# Side-chain changes in a minibinder for a DUF4258 protein

The target was a DUF4258 domain-containing protein from *Lichenibacterium minor*, possibly a single domain of it.

Target sequence: MKERLRMAQANYKTETGVVRSVAANPSCHWIWTRHAREEMRNDQRVIADIQHALTNGHVDLIERKQDDVWRVLGRDLDGKPCGVACAVDEDIPSIKVITTF

Starting binder, 93 residues: MKKAIEIIKNFIDEDGDFSGSELTSSKDPKEVLRILLEILKKMGKKKKEELYEFFAQYAMSLLKKKGLKDKVKEIRSKDPEEAFKKALEFLSQ

Predicted complex (target, then binder):
Amino acid sequence: MKERLRMAQANYKTETGVVRSVAANPSCHWIWTRHAREEMRNDQRVIADIQHALTNGHVDLIERKQDDVWRVLGRDLDGKPCGVACAVDEDIPSIKVITTF
Amino acid sequence: MKKAIEIIKNFIDEDGDFSGSELTSSKDPKEVLRILLEILKKMGKKKKEELYEFFAQYAMSLLKKKGLKDKVKEIRSKDPEEAFKKALEFLSQ
């Protein structure tokens, strides 16, 4: 009951470890949608800001669609809150950045 | 010229999404970006703006990692081609 009282949040510790490891992997294949690139421009973020948020953030939501979409909450290189919706493949390895916020 | 076009295709997937893999995995991303700038300058016109913007994003990422946030802010408001050129100039200093 303490976990419910504290956060009432889904526990994605395994997925958090996965996205951090994949994002930190120098062999990771990065894909950037047009929408993600537009949101990054609007928020004055560069590629490194998003990669930092993924390497040091946590998964707080997974939407189960045709492919799973992971929502990662972290901070950009300026320390500002940064959310990333991405598709992660541990085996390729790859991250497709679908949107940022 | 034809080989230059084939190099650019490595950065665009089948869905038109942009791939940063060649830059992220490179041991010398500044040199890759410099070559890409020369390729884009020699290419025919249309549809280059998004590519300039994408490559400028990577060049600005390199600047930010070097602690040059003030240079990134200076560059960001420029048109994409100028932003890319300026980012590479600052990386060479």
């Amino acid at each position: 009951m303490k976990e419910r009282l504290r956060m009432a949040q889904a526990n994605y510790k395994t997925e958090t470890g996965v996205v951090r490891s994949v994002a930190a992997n120098p062999s990771c294949h990065w894909i950037w949608t047009r929408h993600a690139r537009e949101e990054m421009r609007n928020d004055q973020r560069v590629i490194a800001d998003i990669q930092h948020a993924l390497t040091n953030g946590h998964v707080d939501l997974i939407e189960r669609k045709q492919d799973d979409v992971w929502r990662v909450l972290g901070r950009d290189l300026d320390g500002k809150p940064c959310g990333v919706a991405c598709a992660v493949d541990e085996d390729i390895p790859s991250i497709k950045v679908i949107t940022t916020f | 010229m034809k080989k230059a076009i084939e190099i650019i295709k490595n950065f665009i997937d089948e869905d038109g999404d942009f791939s940063g893999s060649e830059l992220t995995s490179s041991k010398d991303p500044k040199e890759v970006l410099r070559i890409l700038l020369e390729i884009l300058k020699k290419m025919g016109k249309k549809k280059k703006e998004e590519l300039y913007e994408f490559f400028a994003q990577y060049a600005m990422s390199l600047l930010k990692k070097k602690g040059l946030k003030d240079k990134v802010k200076e560059i960001r408001s420029k048109d994409p081609e100028e932003a890319f050129k300026k980012a590479l100039e600052f990386l060479s200093q």

The site on the target combined a strand (His29 to Trp32), a helical face bearing Arg34, Arg37 and Arg41, a stretch from Gln44 to Asp49, and the loop residues Leu77 and Asp78. The binder met the strand with a loop and the start of helix 2, and covered the rest with helices 4 and 5.

All structures and binding changes described here were computed, and none was measured in the laboratory. Every mutation was made in the binder, starting from the best design so far.

## Design 1: Y58L

Tyr58, in helix 4, hydrogen-bonded to target Trp32 and lay against Ile47. The Y58L binder was predicted to grip the target less tightly than the starting design. Leucine still reached Ile47, but the hydrogen bond disappeared, as did the contact between binder Thr24 and target Trp30. A large aromatic ring probably filled this space better.

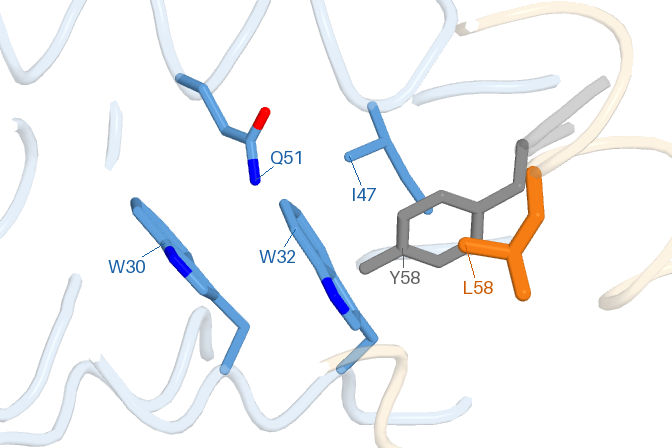
Y58L near target Trp30, Trp32, Ile47 and Gln51, with the old side chain gray, the new one orange and target residues blue. Here and below, any dashes link polar atoms that lie close in one sampled model; some don't hold up in repeat predictions, and the text doesn't count them.

## Design 2: D17S

Asp17, in the loop, rested on target Ile31 and Thr33 and formed a salt bridge with Lys96. Against the best design so far, predicted binding with D17S was weaker. Serine only grazed the surface, and binder Asp15 took over the pairing with Lys96. This substitute apparently did not make up for an acid that both fitted the surface and matched its charge.

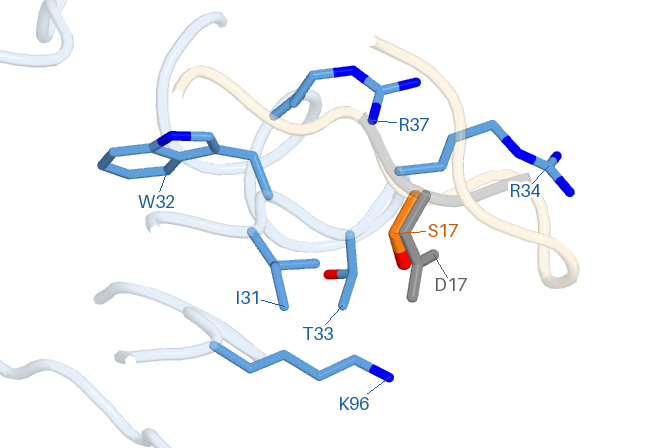
D17S with target Ile31, Trp32, Thr33, Arg34, Arg37 and Lys96.

## Design 3: Q57M

Gln57, in helix 4, hydrogen-bonded to the backbone of target Arg45 and touched Val46 and Ile47. Predicted affinity after Q57M turned out higher, and the mutation was carried forward. Methionine settled against target Met40, Arg41 and Ile47, while binder Lys64 lost its packing against target Asp49. A flexible, nonpolar side chain probably suited this largely hydrophobic patch well enough to outweigh the lost hydrogen bond.

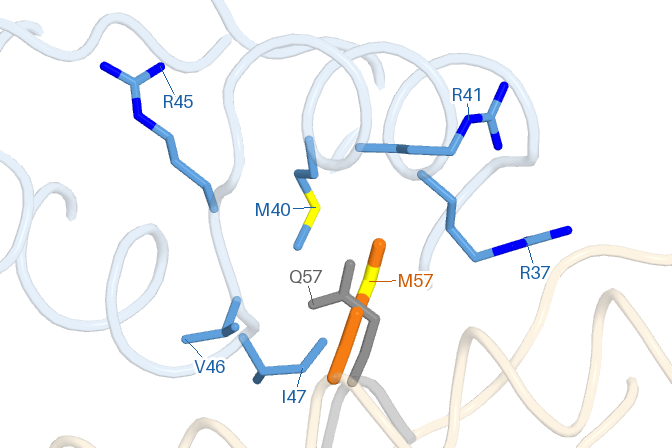
Q57M with target Arg37, Met40, Arg41, Arg45, Val46 and Ile47.

## Design 4: S61P

Ser61, also in helix 4, touched target Val46 and Ala48 and hydrogen-bonded to the backbone of Ile47 and Ala48. Computed binding strength for S61P seemed far lower than for the best design so far. The variant could not be placed reliably on the target. Proline lacks both a hydroxyl and a backbone NH, so it probably removed the hydrogen bonds and distorted the helix.

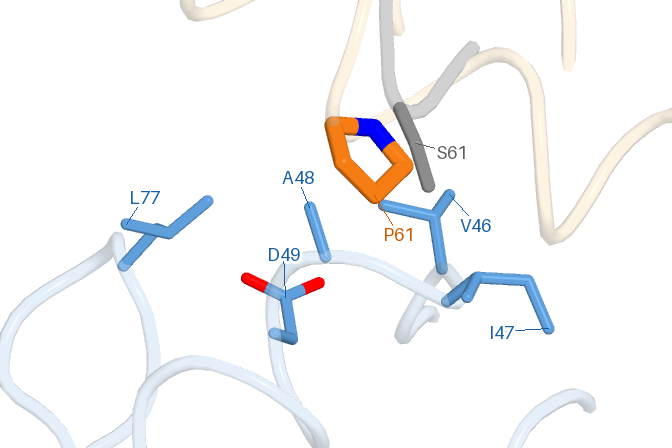
S61P laid onto the earlier design's pose, with target Val46, Ile47, Ala48, Asp49 and Leu77.

## Design 5: R76D

Arg76, in helix 5, leaned on target Gln44. In predicted binding, R76D underperformed the best design so far. Aspartate made no lasting contact, and binder Lys64 replaced Ser61 against target Val46. The shorter side chain probably could not span the gap, although the reversed charge may also have mattered.

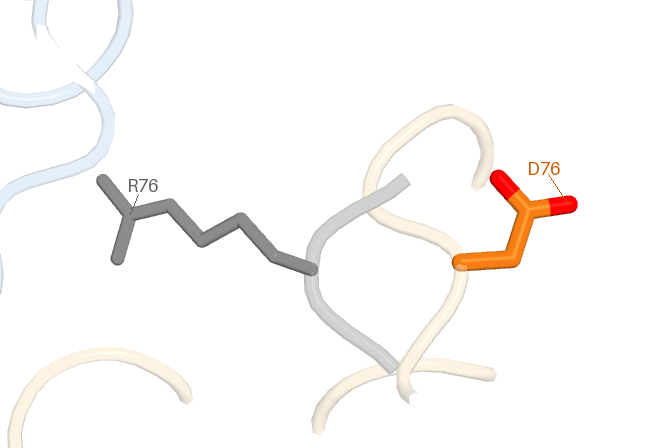
R76D, with the old binder laid onto the new pose and no target residue near enough to draw.

## Design 6: F18K

Phe18, in the loop, made a backbone-to-backbone hydrogen bond with target Trp32 and lay against Arg37. With F18K, modelled recognition of the target was poorer than in the best design so far. The binder shifted, and neither Lys18 nor its neighbor Asp17 kept hold of the target, although binder Glu14 found a salt bridge to Arg37. An aromatic ring can sit favorably against arginine, whereas lysine was probably repelled.

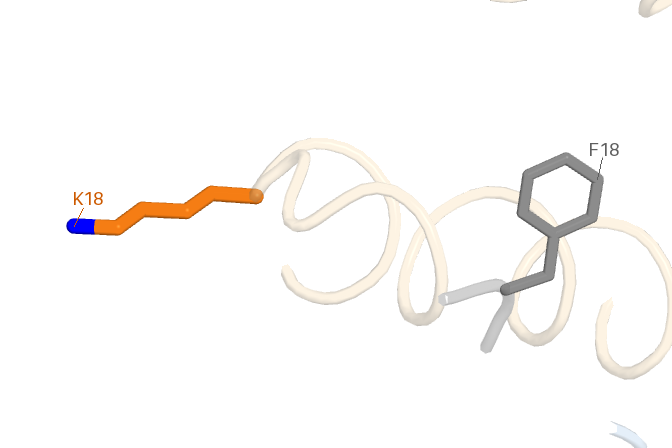
F18K, with the old binder laid onto the new pose and no target residue within drawing range.

## Design 7: E14F

Glu14, in the loop, had no persistent contact with the target. The E14F binder was predicted to hold the target more tightly, and it became the best design so far. Phenylalanine made no persistent contact either. Elsewhere, binder Lys64 regained its packing against target Asp49, and binder Ser61 left target Val46. These small changes did not explain the gain.

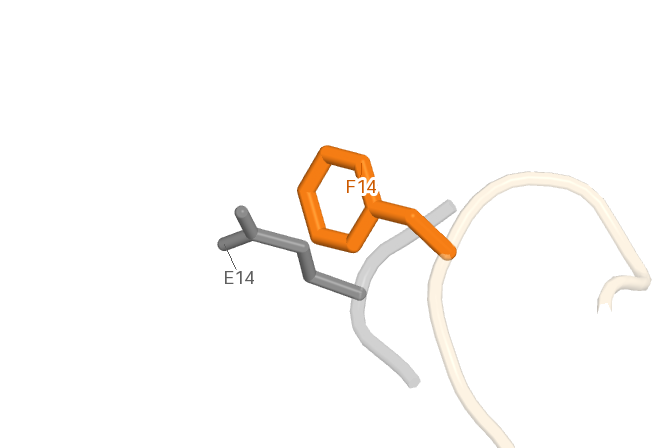
E14F, with no target residue near enough to draw.

## Design 8: I7N

Ile7 lay in helix 1 and did not engage the target. Compared with the best design so far, I7N gave much weaker predicted binding. Asparagine also stayed clear of the target, yet binder Ser21 and Thr24 lost contacts with target His29 and Trp30. Isoleucine may have supported the binder's hydrophobic core, where a polar amide could unsettle the neighboring binding surface.

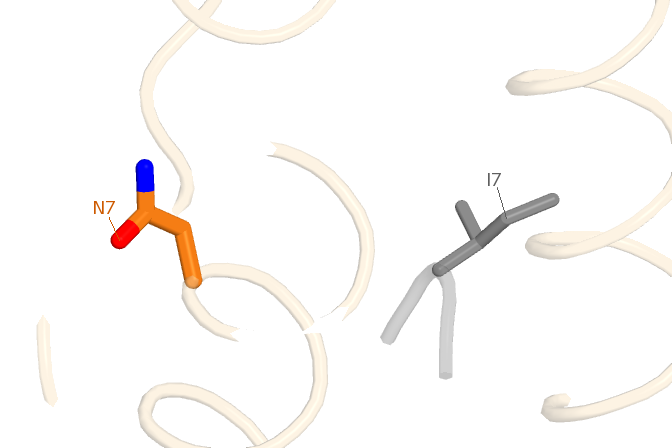
I7N, with the old binder laid onto the new pose and no target residue close enough to show.

## Design 9: S21L

Ser21, in helix 2, lay against target His29 and hydrogen-bonded both to it and to the backbone of Trp30. Computed affinity following S21L was far lower. Leucine made no stable contact, and binder Asp17 lost target Ile31, Thr33 and Lys96. A larger side chain without the hydroxyl probably could not fit so close to the strand.

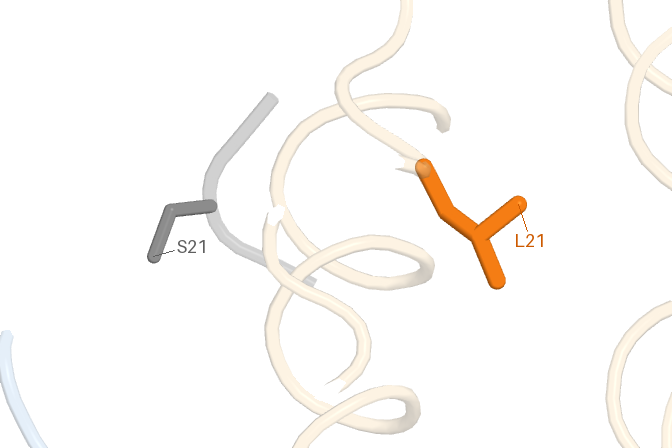
S21L, with the old binder laid onto the new pose and no target residue near enough to draw.

## Design 10: S19F

Ser19, in the loop, only brushed target Trp30 and Ile31. Predicted binding strength for S19F appeared far below that of the best design so far. Phenylalanine made fuller contact with Ile31 and no other contact was lost, so the contacts did not account for the drop. One possibility was that the ring strained a loop whose backbone had to pair with the target strand.

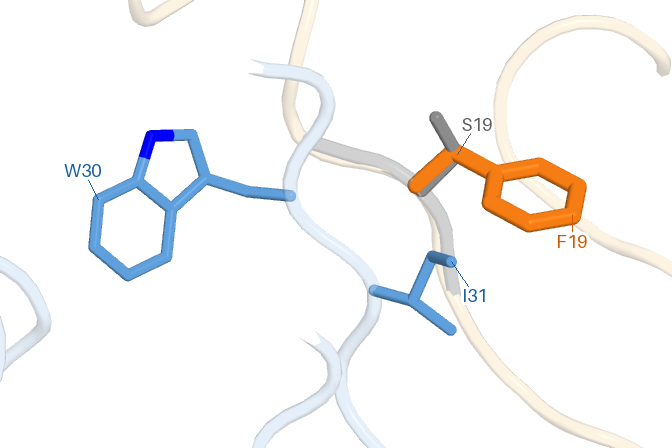
S19F with target Trp30 and Ile31.

## Design 11: G16Q

Gly16, in the same loop, hydrogen-bonded through its backbone to target Arg37. In modelled binding, G16Q fell well short of the best design so far. Glutamine kept that bond and added one to target Arg34, which left the result unexplained by contacts. Glycine can adopt backbone angles that are costly for other residues, and the loop may have depended on this.

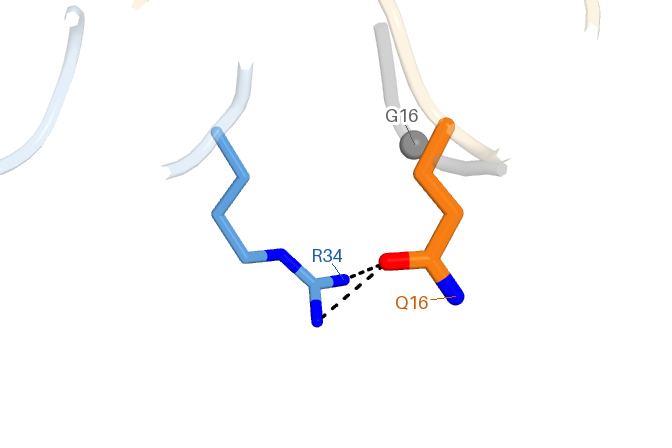
G16Q with target Arg34.

## Design 12: E50M

Glu50, in helix 4, formed salt bridges with target Arg34 and Arg37. Predicted recognition of the target was poorer with E50M than in the best design so far. Methionine touched Arg34, but both salt bridges were gone. Nonpolar contact was probably a poor exchange for a negative charge beside these arginines.

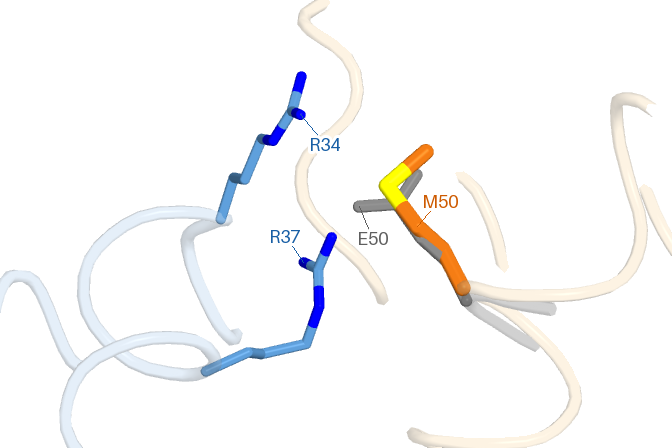
E50M with target Arg34 and Arg37.

## Design 13: S19Y

Ser19, with its light contact to target Trp30 and Ile31, was next replaced by tyrosine. The S19Y binder was predicted to grip the target far less tightly. Tyrosine lay against Ile31, but binder Ser21 and Thr24 lost their links to Trp30, and binder Met57 moved from target Arg41 to Val46. Together with S19F, this suggested that an aromatic ring was too bulky here, with or without a hydroxyl.

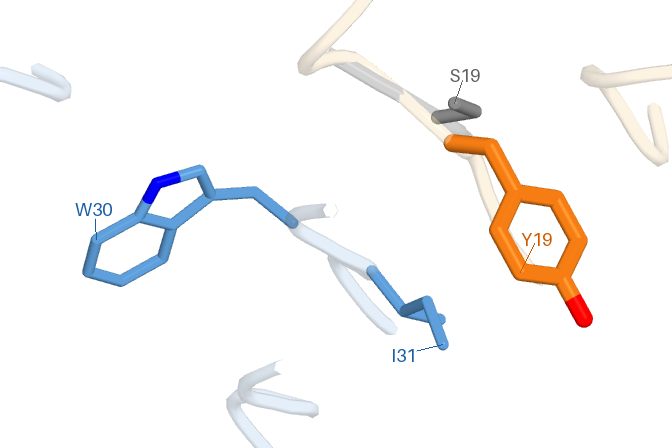
S19Y with target Trp30 and Ile31.

## Design 14: Y58W

In the best design so far, Tyr58 rested on target Ile47 but no longer hydrogen-bonded to Trp32. Predicted binding with Y58W was roughly equivalent, and tyrosine was retained. Tryptophan kept the Ile47 contact, while binder Lys64 lost its packing against target Asp49. Set beside Y58L, this suggested that aromatic bulk mattered more than the tyrosine hydroxyl.

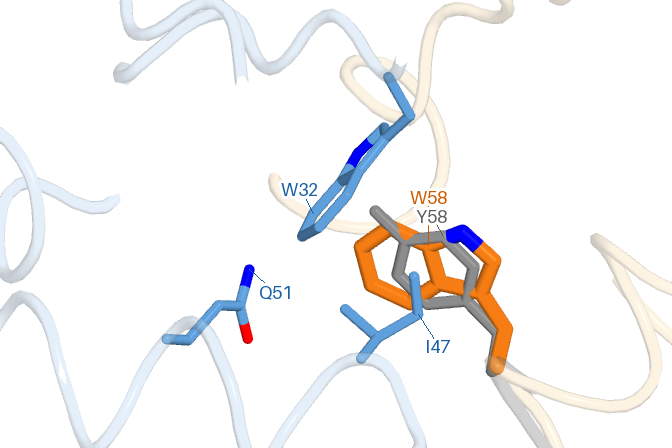
Y58W with target Trp32, Ile47 and Gln51.

## Design 15: K69Y

Lys69, in helix 5, hydrogen-bonded to the backbone of target Leu77 and formed a salt bridge with Asp78. Modelled affinity after K69Y turned out much lower. Tyrosine made neither interaction and only skimmed Leu77. A rigid, neutral ring was probably unable to replace a flexible, positively charged side chain at this acidic loop.

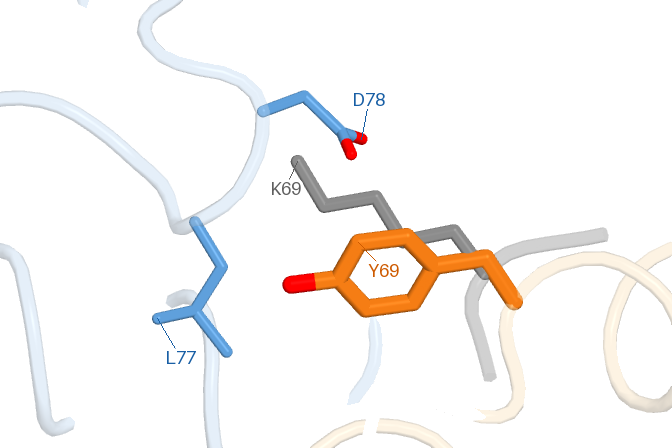
K69Y with target Leu77 and Asp78.

## Design 16: S21E

Ser21, hydrogen-bonded to target His29 and the Trp30 backbone, was this time changed to glutamate. Computed binding strength for S21E seemed far lower than for the best design so far. Glutamate kept the His29 interactions, but the backbone of Trp30 lost its bonds to both this residue and binder Gly20. Since leucine had also fared badly, the position appeared to need serine's small size, and polarity alone was not enough.

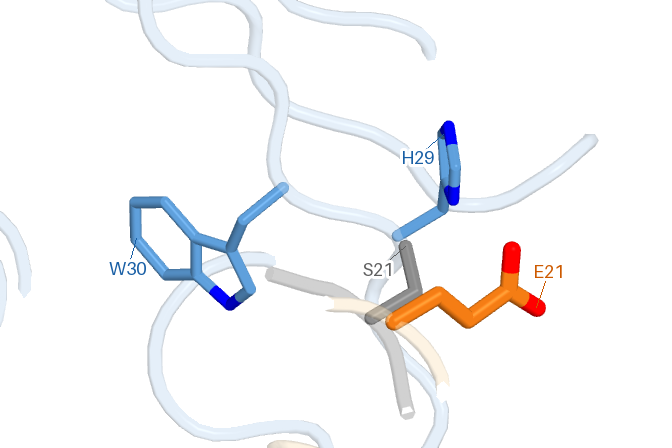
S21E with target His29 and Trp30.

## Design 17: E53D

Glu53, in helix 4, formed a salt bridge with target Arg41. In predicted binding, E53D outperformed the best design so far and was carried forward. Aspartate kept the salt bridge. Binder Met57 exchanged target Arg41 for Arg37 and Val46, and binder Glu50 added packing against target Arg34. Meanwhile, binder Lys65 left target Ala48, and binder Lys69 lost its salt bridge to target Asp78. The shorter acid may have let helix 4 seat more closely, enough to offset these losses.

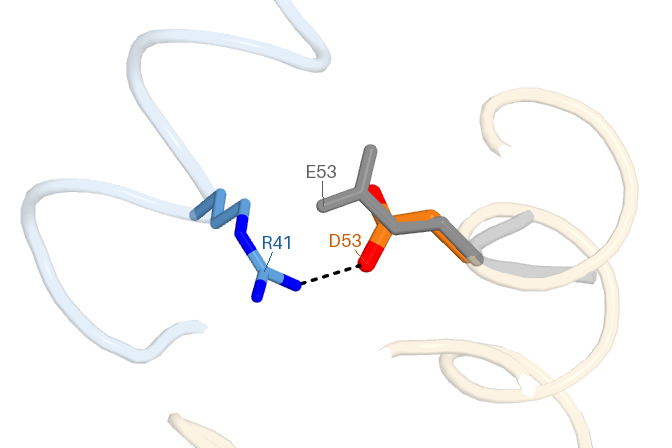
E53D with target Arg41.

## Design 18: I7N

Ile7, still away from the target, was again changed to asparagine, now with E53D present. Modelled recognition of the target was far poorer than in the best design so far. Asn7 made no persistent contact. Binder Lys69 recovered its salt bridge, but binder Lys78 and Pro80 lost target Arg41, and binder Glu50 lost its packing against target Arg34. A second large drop, with different contacts affected, supported a structural role for isoleucine.

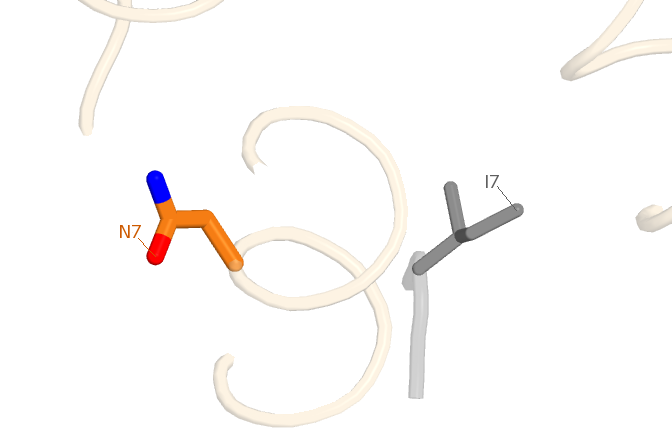
I7N in the E53D background, with the old binder laid onto the new pose and no target residue close enough to show.

## The final design

The best design overall was design 17, which carried E14F, E53D and Q57M. Its interface was modelled with confidence, and its predicted binding was far better than that of the starting design.

Final binder: MKKAIEIIKNFIDFDGDFSGSELTSSKDPKEVLRILLEILKKMGKKKKEELYDFFAMYAMSLLKKKGLKDKVKEIRSKDPEEAFKKALEFLSQ

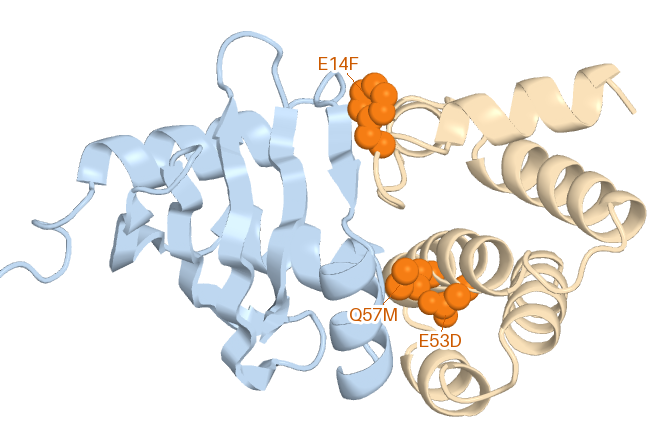
The final complex, with the target pale blue, the binder pale orange and the side chains that differ from the start as orange spheres.

## What the target wanted from a binder

Along the target strand, the predictions favored a close-fitting loop, with the backbones of binder Phe18 and Gly20 paired to target Trp32 and Trp30. They favored glycine at binder position 16, an acid at 17 facing target Lys96, an aromatic ring at 18 against target Arg37, and small serines at 19 and 21. Larger residues at 16, 19 or 21 were strongly disfavored, even when they added contacts.

Opposite the target's arginines, the predictions favored glutamate at binder position 50 and the shorter aspartate at 53. The patch around target Ile47 suited methionine at 57 and a large aromatic residue at 58, with Ser61 bonding to the target backbone. Long, basic side chains at 69 and 76 were preferred to the replacements tried.

Away from the interface, the predictions favored hydrophobic Ile7 and, for unclear reasons, Phe14. The changes to avoid were a polar residue at binder position 7, proline within helix 4, a positive charge at 18, and removal of the acids at 17 and 50.